# Substitutions in a minibinder against ribosomal protein uL29

The target is large ribosomal subunit protein uL29 from Planctomycetia.

Target sequence: MKAAELREMSDEQLGLTLEDTCKILFRMRIQAQSEPSNAAAEMKRQRRLIARIKSVRREREIAAKAAAAS

Starting minibinder sequence: SPARERRVRLAVKALGGALRNLQDLVENGRAHPAATKQLARESIAAVRRVLRETGPDPRLERVLRKFEETLRSVQ

Predicted complex (target, then binder):
Amino acid sequence: MKAAELREMSDEQLGLTLEDTCKILFRMRIQAQSEPSNAAAEMKRQRRLIARIKSVRREREIAAKAAAAS
Amino acid sequence: SPARERRVRLAVKALGGALRNLQDLVENGRAHPAATKQLARESIAAVRRVLRETGPDPRLERVLRKFEETLRSVQ
């Protein structure tokens, strides 16, 4: 999922996407422990998506704090 | 044994990563609480399953306690 698509999401949509992505990554991490897996690339993609979501939410937090301070 | 040590280290790495993801959800407060609680419960079950496989281990027990603390923090 592209950063531009994430920036178009509401705060609620970002929260739901983060939750879903965390569940997916969690299950992949448990599966990789139980059996050998070629899921490393997929796990990396999920970690990157989580990082992008957190970055967008952080930007919004900074903007909101700046607006409140003025 | 070396095999047990490897199993524990891999589990701690992966479950520690999952713990950080769950803490991010809780700290941001934007995910639905019921869904966040369910993820925490699934995580706790996963750690307990690994402990049945490996036997007692302080590193895994610390991860378990942190998941339990995180679950308690969700309203």
């Amino acid at each position: 999922m592209k950063a531009a698509e994430l920036r178009e999401m509401s705060d609620e949509q970002l929260g739901l996407t983060l939750e879903d992505t965390c569940k997916i990554l969690f299950r992949m991490r448990i599966q990789a422990q139980s059996e050998p897996s070629n899921a490393a690339a997929e796990m990396k993609r999920q970690r990157r998506l989580i990082a992008r979501i957190k970055s967008v939410r952080r930007e919004r937090e900074i903007a909101a704090k700046a607006a409140a301070a003025s | 044994s070396p095999a047990r040590e490897r199993r524990v280290r891999l589990a701690v790495k992966a479950l520690g990563g999952a713990l950080r993801n769950l803490q991010d959800l809780v700290e941001n407060g934007r995910a639905h609480p019921a869904a966040t609680k369910q993820l925490a419960r699934e995580s706790i079950a996963a750690v307990r399953r690994v402990l049945r496989e490996t036997g007692p281990d302080p590193r895994l027990e610390r991860v378990l306690r942190k998941f339990e603390e995180t679950l308690r923090s969700v309203q």

All structures and effects on binding described here are computed predictions, not measurements.

1. The first design makes the substitution N21T in helix 1 of the starting binder, which cannot be placed reliably on the target. Predicted binding is stronger, and this design becomes the reference, the best so far, on which further substitutions are made and judged. Thr21 lies against target Cys22, Leu25 and Phe26 and hydrogen-bonds to target Arg29. Its methyl and hydroxyl groups probably suit a hydrophobic patch with a polar edge.

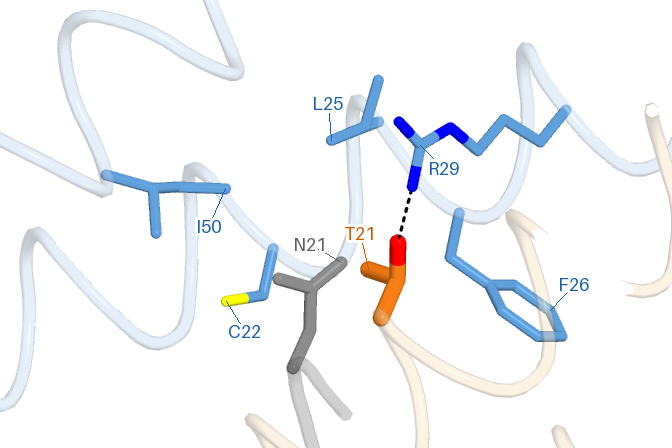
N21T is shown with the old side chain in gray, the new one in orange, and target Cys22, Leu25, Phe26 and Arg29 in blue. Each close-up shows one of several predicted models, with close polar atoms joined by dashes; the text goes by what most predictions agree on, which may be fewer bonds.

2. L39I alters a helix 2 leucine that rests on target Phe26. The modelled interaction gets weaker, so Leu39 stays. Ile39 still meets Phe26 and also reaches target Lys23, so the contacts alone do not explain the loss.

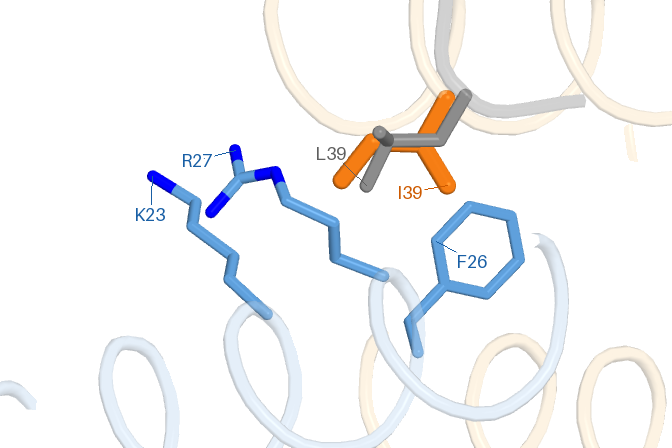
L39I appears beside target Lys23, Phe26 and Arg27.

3. L39Y/E42Y replaces the same leucine along with binder Glu42, which only grazes target Phe26. The pair is predicted to destabilize the complex greatly and is dropped. No reliable binding mode remains. Two aromatic rings may crowd this face of helix 2, though their effects cannot be separated.

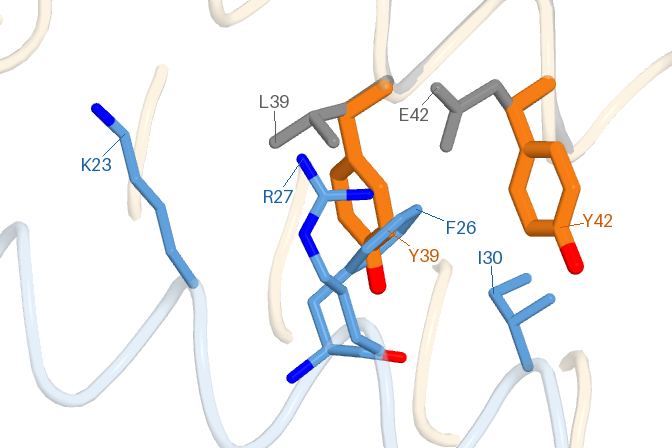
L39Y/E42Y is overlaid on the reference pose, near target Lys23, Phe26, Arg27 and Ile30.

4. In L10R/S43G, the outgoing leucine lies along target Gln33 to Pro36, and the serine lightly brushes target Phe26 and Ile30. Together the substitutions are predicted to boost binding, and both enter the reference. Arg10 hydrogen-bonds to the backbone of target Gln33, Gly43 remains marginal, and binder Ala46 now meets target Ile30 as several contacts shift. The new bond or a closer approach of helix 2 could be responsible.

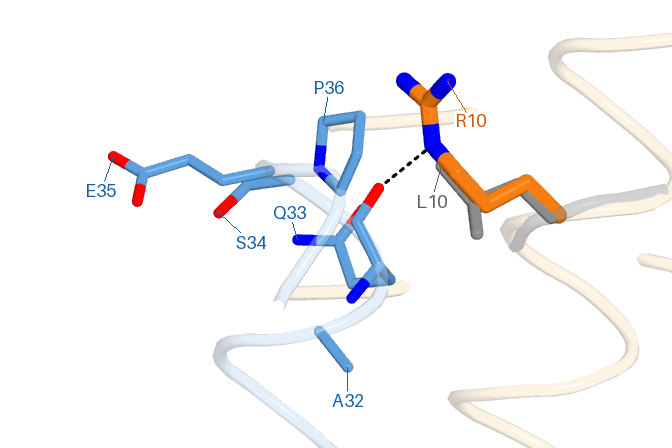
L10R is drawn with target residues Ala32 through Pro36.

5. G17A/L25I changes binder Gly17, which makes a backbone hydrogen bond to target Arg29, and binder Leu25, which touches target Glu19 and Cys22. Predicted binding is about the same, and the reference stands. Ala17 trades the hydrogen bond for packing against Arg29, while Ile25 keeps only Cys22. Small gains and losses may cancel.

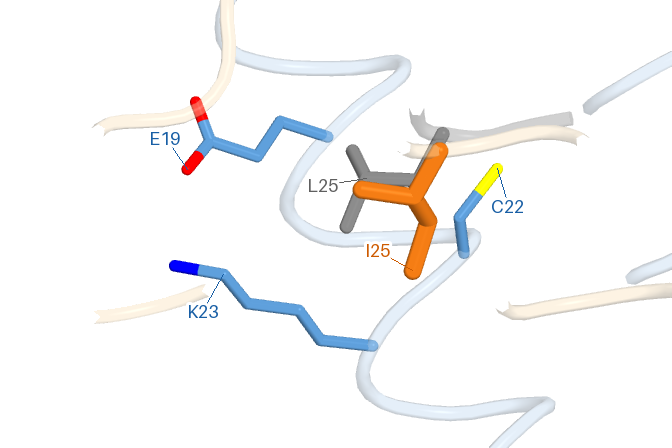
L25I is shown near target Glu19, Cys22 and Lys23.

6. L25I/T54V again replaces the leucine beside target Glu19 and Cys22, this time with binder Thr54, which has no consistent target partner. The modelled interaction hardly changes, and neither substitution is kept. Ile25 contacts target Cys22 and Lys23, apparently an even exchange, and Val54 stays out of the interface.

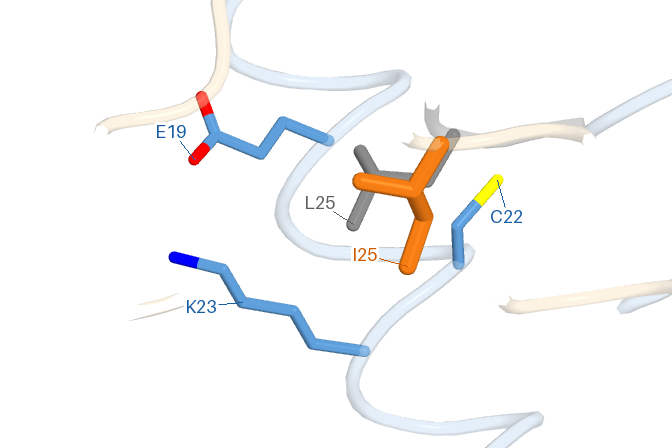
Target Glu19, Cys22 and Lys23 are drawn around L25I.

7. A14Y enlarges a helix 1 alanine that sits against target Ala32 and Gln33. Predicted binding holds roughly level, leaving the reference as it is. Tyr14 keeps both partners and adds target Met43, while binder Arg10 shifts its hydrogen bonding to the backbone of target Ala32 and Glu35. There seems to be room for a ring, but little reward.

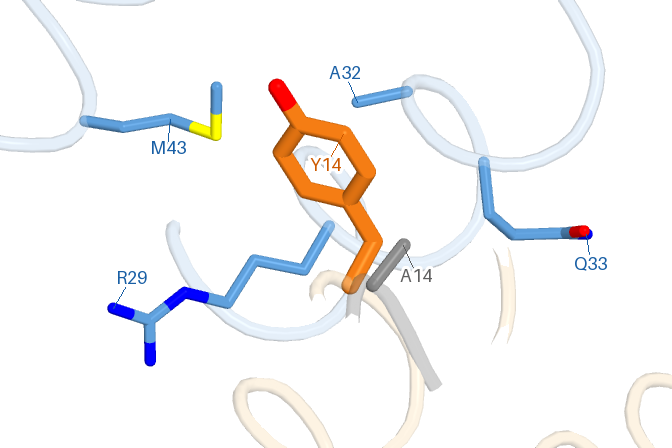
A14Y appears with target Arg29, Ala32, Gln33 and Met43.

8. Q23R/L25I exchanges a glutamine lacking any lasting target contact and the leucine next to target Glu19 and Cys22. The complex is predicted to be about as stable as before, so the reference is retained. Ile25 touches target Cys22 and Lys23. Arg23 finds no steady partner, which may be why its charge adds little.

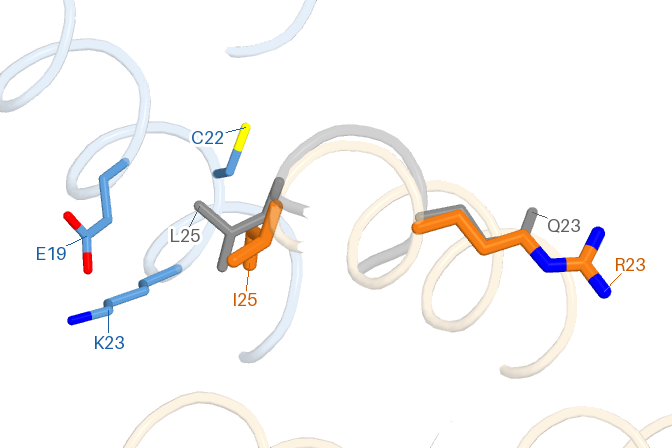
Q23R/L25I is shown with target Glu19, Cys22 and Lys23.

9. L25E puts a negative charge where the binder's leucine meets target Glu19 and Cys22. There is no clear change in predicted binding, and the leucine stays. Glu25 keeps the Cys22 contact, suggesting that its methylene groups provide enough packing here.

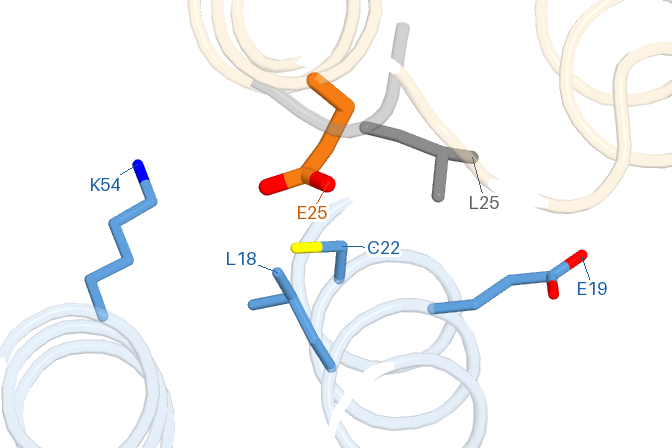
L25E is drawn among target Leu18, Glu19, Cys22 and Lys54.

10. R30V replaces an arginine in the binder's loop that only skims target Glu19. It is predicted to stabilize the complex and joins the reference. Val30 nestles against target Gly15, Leu18 and Glu19, and binder Asn28 gains contact with Leu18. A compact hydrophobic group probably covers this surface better than a long, flexible, charged one.

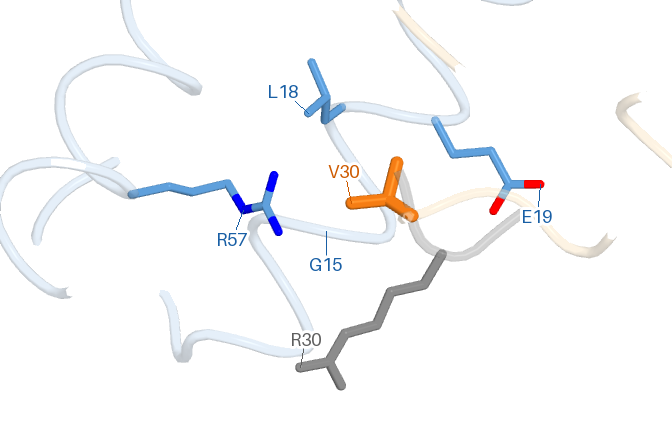
R30V appears near target Gly15, Leu18, Glu19 and Arg57.

11. A14Y/G43R enlarges both the alanine against target Ala32 and Gln33 and the glycine at the fringe of target Phe26 and Ile30. Predicted binding is much weaker, and the pair is discarded. Tyr14 adds target Arg29, while Arg43 contacts Ile30 and hydrogen-bonds to Gln33. However, binder Arg7 and Leu15 lose their hold on Gln33. Since A14Y is tolerated in design 7, intrusion by Arg43 is the likelier cause, although the combination may matter.

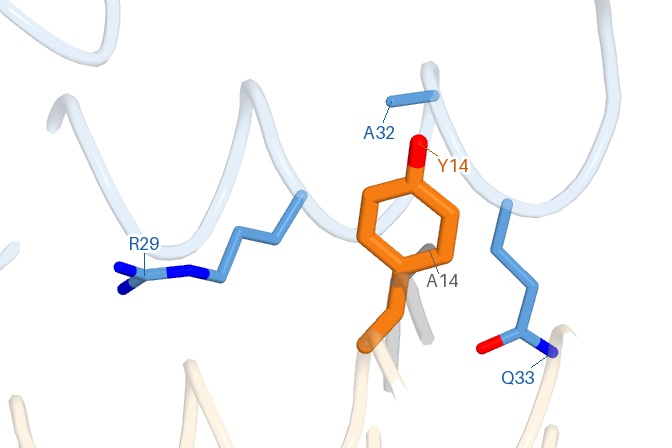
A14Y is shown beside target Arg29, Ala32 and Gln33.

12. A35D/L39I changes an alanine in faint contact with target Glu19 and Lys23, plus the leucine on target Phe26. The modelled interaction is essentially unchanged, as is the reference. Asp35 forms a salt bridge with Lys23 but sits near the like-charged Glu19, and Ile39 touches Lys23 and Phe26. The bridge may offset the cost that L39I shows in design 2.

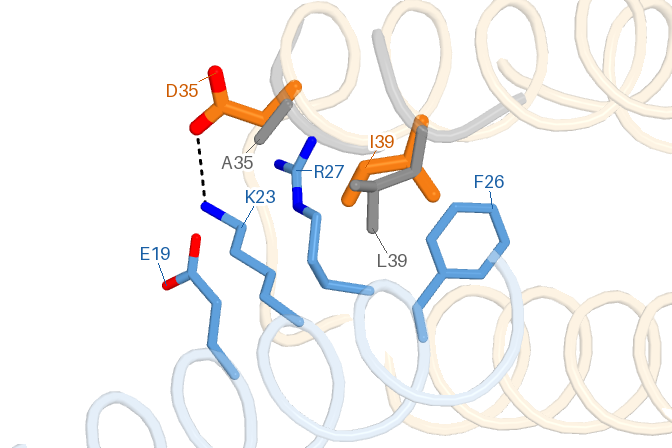
A35D/L39I is drawn with target Glu19, Lys23, Phe26 and Arg27.

13. T21W/H32N replaces the threonine that engages target Cys22, Leu25, Phe26 and Arg29, and a loop histidine that scarcely reaches target Glu19. This design is predicted to diminish binding sharply and is set aside. Trp21 contacts target Leu25, Arg47 and Ile50, giving up Cys22, Phe26 and the Arg29 hydrogen bond, while Asn32 remains peripheral. Excess bulk at position 21 is a plausible cause, though it is not tested alone.

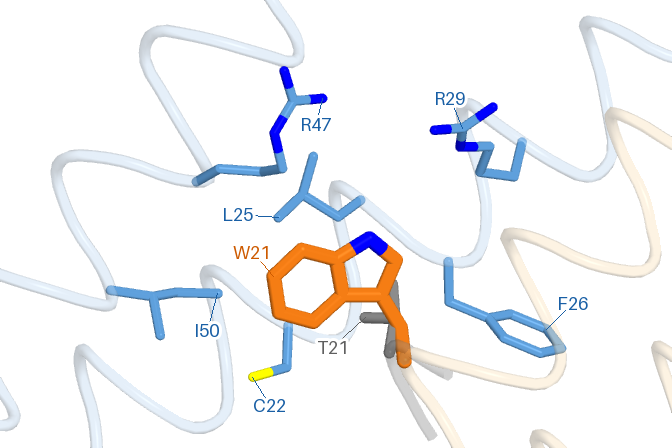
T21W appears with target Cys22, Leu25, Phe26, Arg29, Arg47 and Ile50.

14. A18I/H32N pairs the same change at the edge of target Glu19 with replacement of an alanine tucked against target Phe26 and Ile30. The modelled interaction gets far weaker, and neither substitution is carried forward. The binder no longer has a dependable placement, perhaps because isoleucine cannot fit where the helices meet closely.

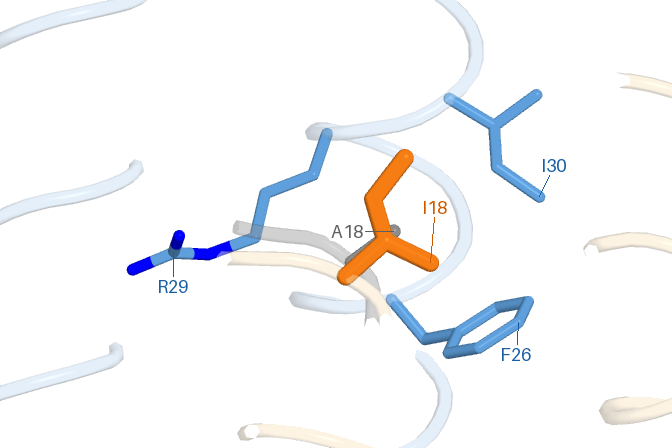
A18I is shown with target Phe26, Arg29 and Ile30.

15. A18L changes only that alanine facing target Phe26 and Ile30. It is predicted to weaken binding severely, so Ala18 stays. Leu18 of the binder touches both residues and target Arg29, but binder Arg10 loses its bond to target Gln33, and binder Ala14 separates from target Ala32 and Gln33. A larger side chain probably pries helix 1 away, which would also account for design 14.

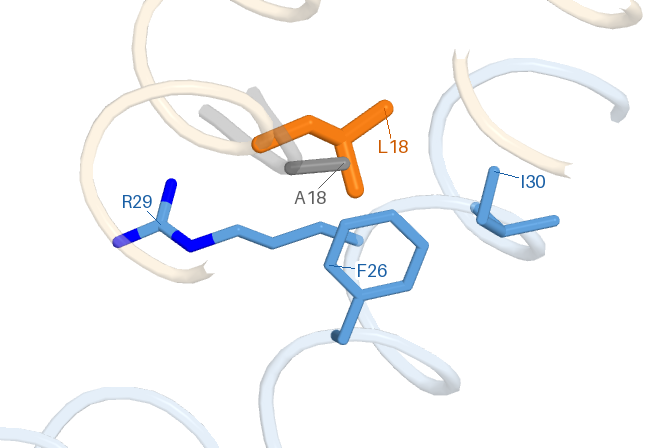
Target Phe26, Arg29 and Ile30 are drawn around A18L.

16. N28W replaces a helix 1 asparagine that leans on target Leu18. Predicted binding is weaker, and Asn28 is retained. Trp28 lies against target Lys54 and makes a backbone hydrogen bond to target Arg57, while binder Val30 loses target Glu19. The ring may unsettle the neighboring loop.

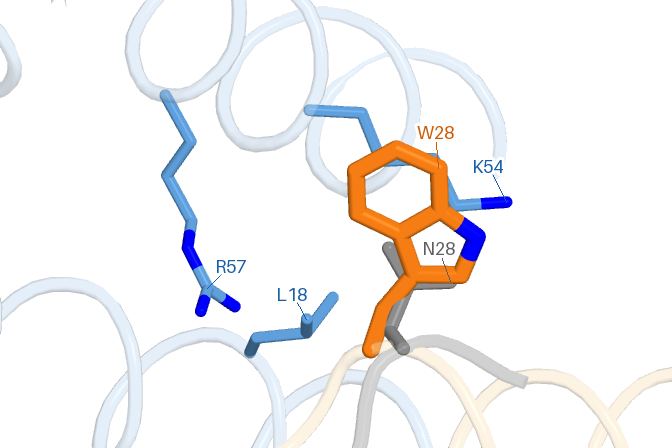
N28W appears near target Leu18, Lys54 and Arg57.

17. L25I/V30I alters the leucine on target Glu19 and Cys22 and the valine on target Gly15, Leu18 and Glu19. The pair is predicted to strengthen binding and becomes the reference. Ile25 keeps Cys22, and the binder's Ile30 spans target Leu18, Glu19 and Cys22, although binder Thr21 and Asn28 lose some packing. Earlier designs containing L25I are neutral, so the extra carbon at position 30 may be what helps, alone or together with Ile25.

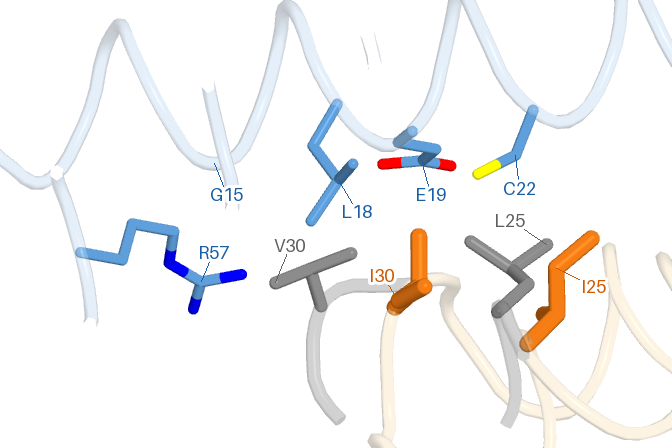
L25I/V30I is shown with target Gly15, Leu18, Glu19, Cys22 and Arg57.

Design 17 is the best overall, with far stronger predicted binding than the start, from which it differs by L10R/N21T/L25I/R30I/S43G.

Final sequence: SPARERRVRRAVKALGGALRTLQDIVENGIAHPAATKQLAREGIAAVRRVLRETGPDPRLERVLRKFEETLRSVQ

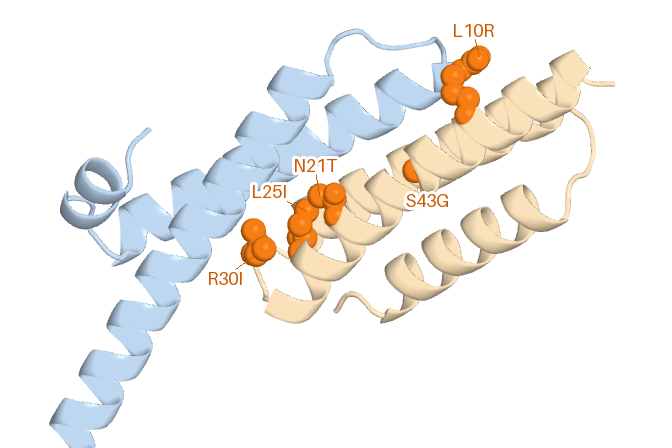
The final complex shows the target in pale blue, the binder in pale orange, and side chains that differ from the start as orange spheres.

The predictions favor a binder that fits closely around target Phe26, which is met by binder Ala18, Thr21, Leu22, Leu39 and Phe67. They favor a small alanine at position 18, leucine at 39, and threonine at 21, where it combines packing with a hydrogen bond to target Arg29. On one flank, a branched hydrophobic residue at binder position 30 covers target Leu18, Glu19 and Cys22. On the other, binder Arg7 and Arg10 hydrogen-bond to target Gln33, with Arg10 favored in company with Gly43. Binder Asp24 and Glu42 add salt bridges to target Lys54 and Arg27, respectively.

Binder positions 14 and 25 appear more permissive. The predictions disfavor bulk at 18, tryptophan at 28, and the combinations that place large side chains at 21, at 39 and 42, or at 14 and 43. Against this target, added contacts are not expected to help if they cost the close fit around Phe26 and Gln33.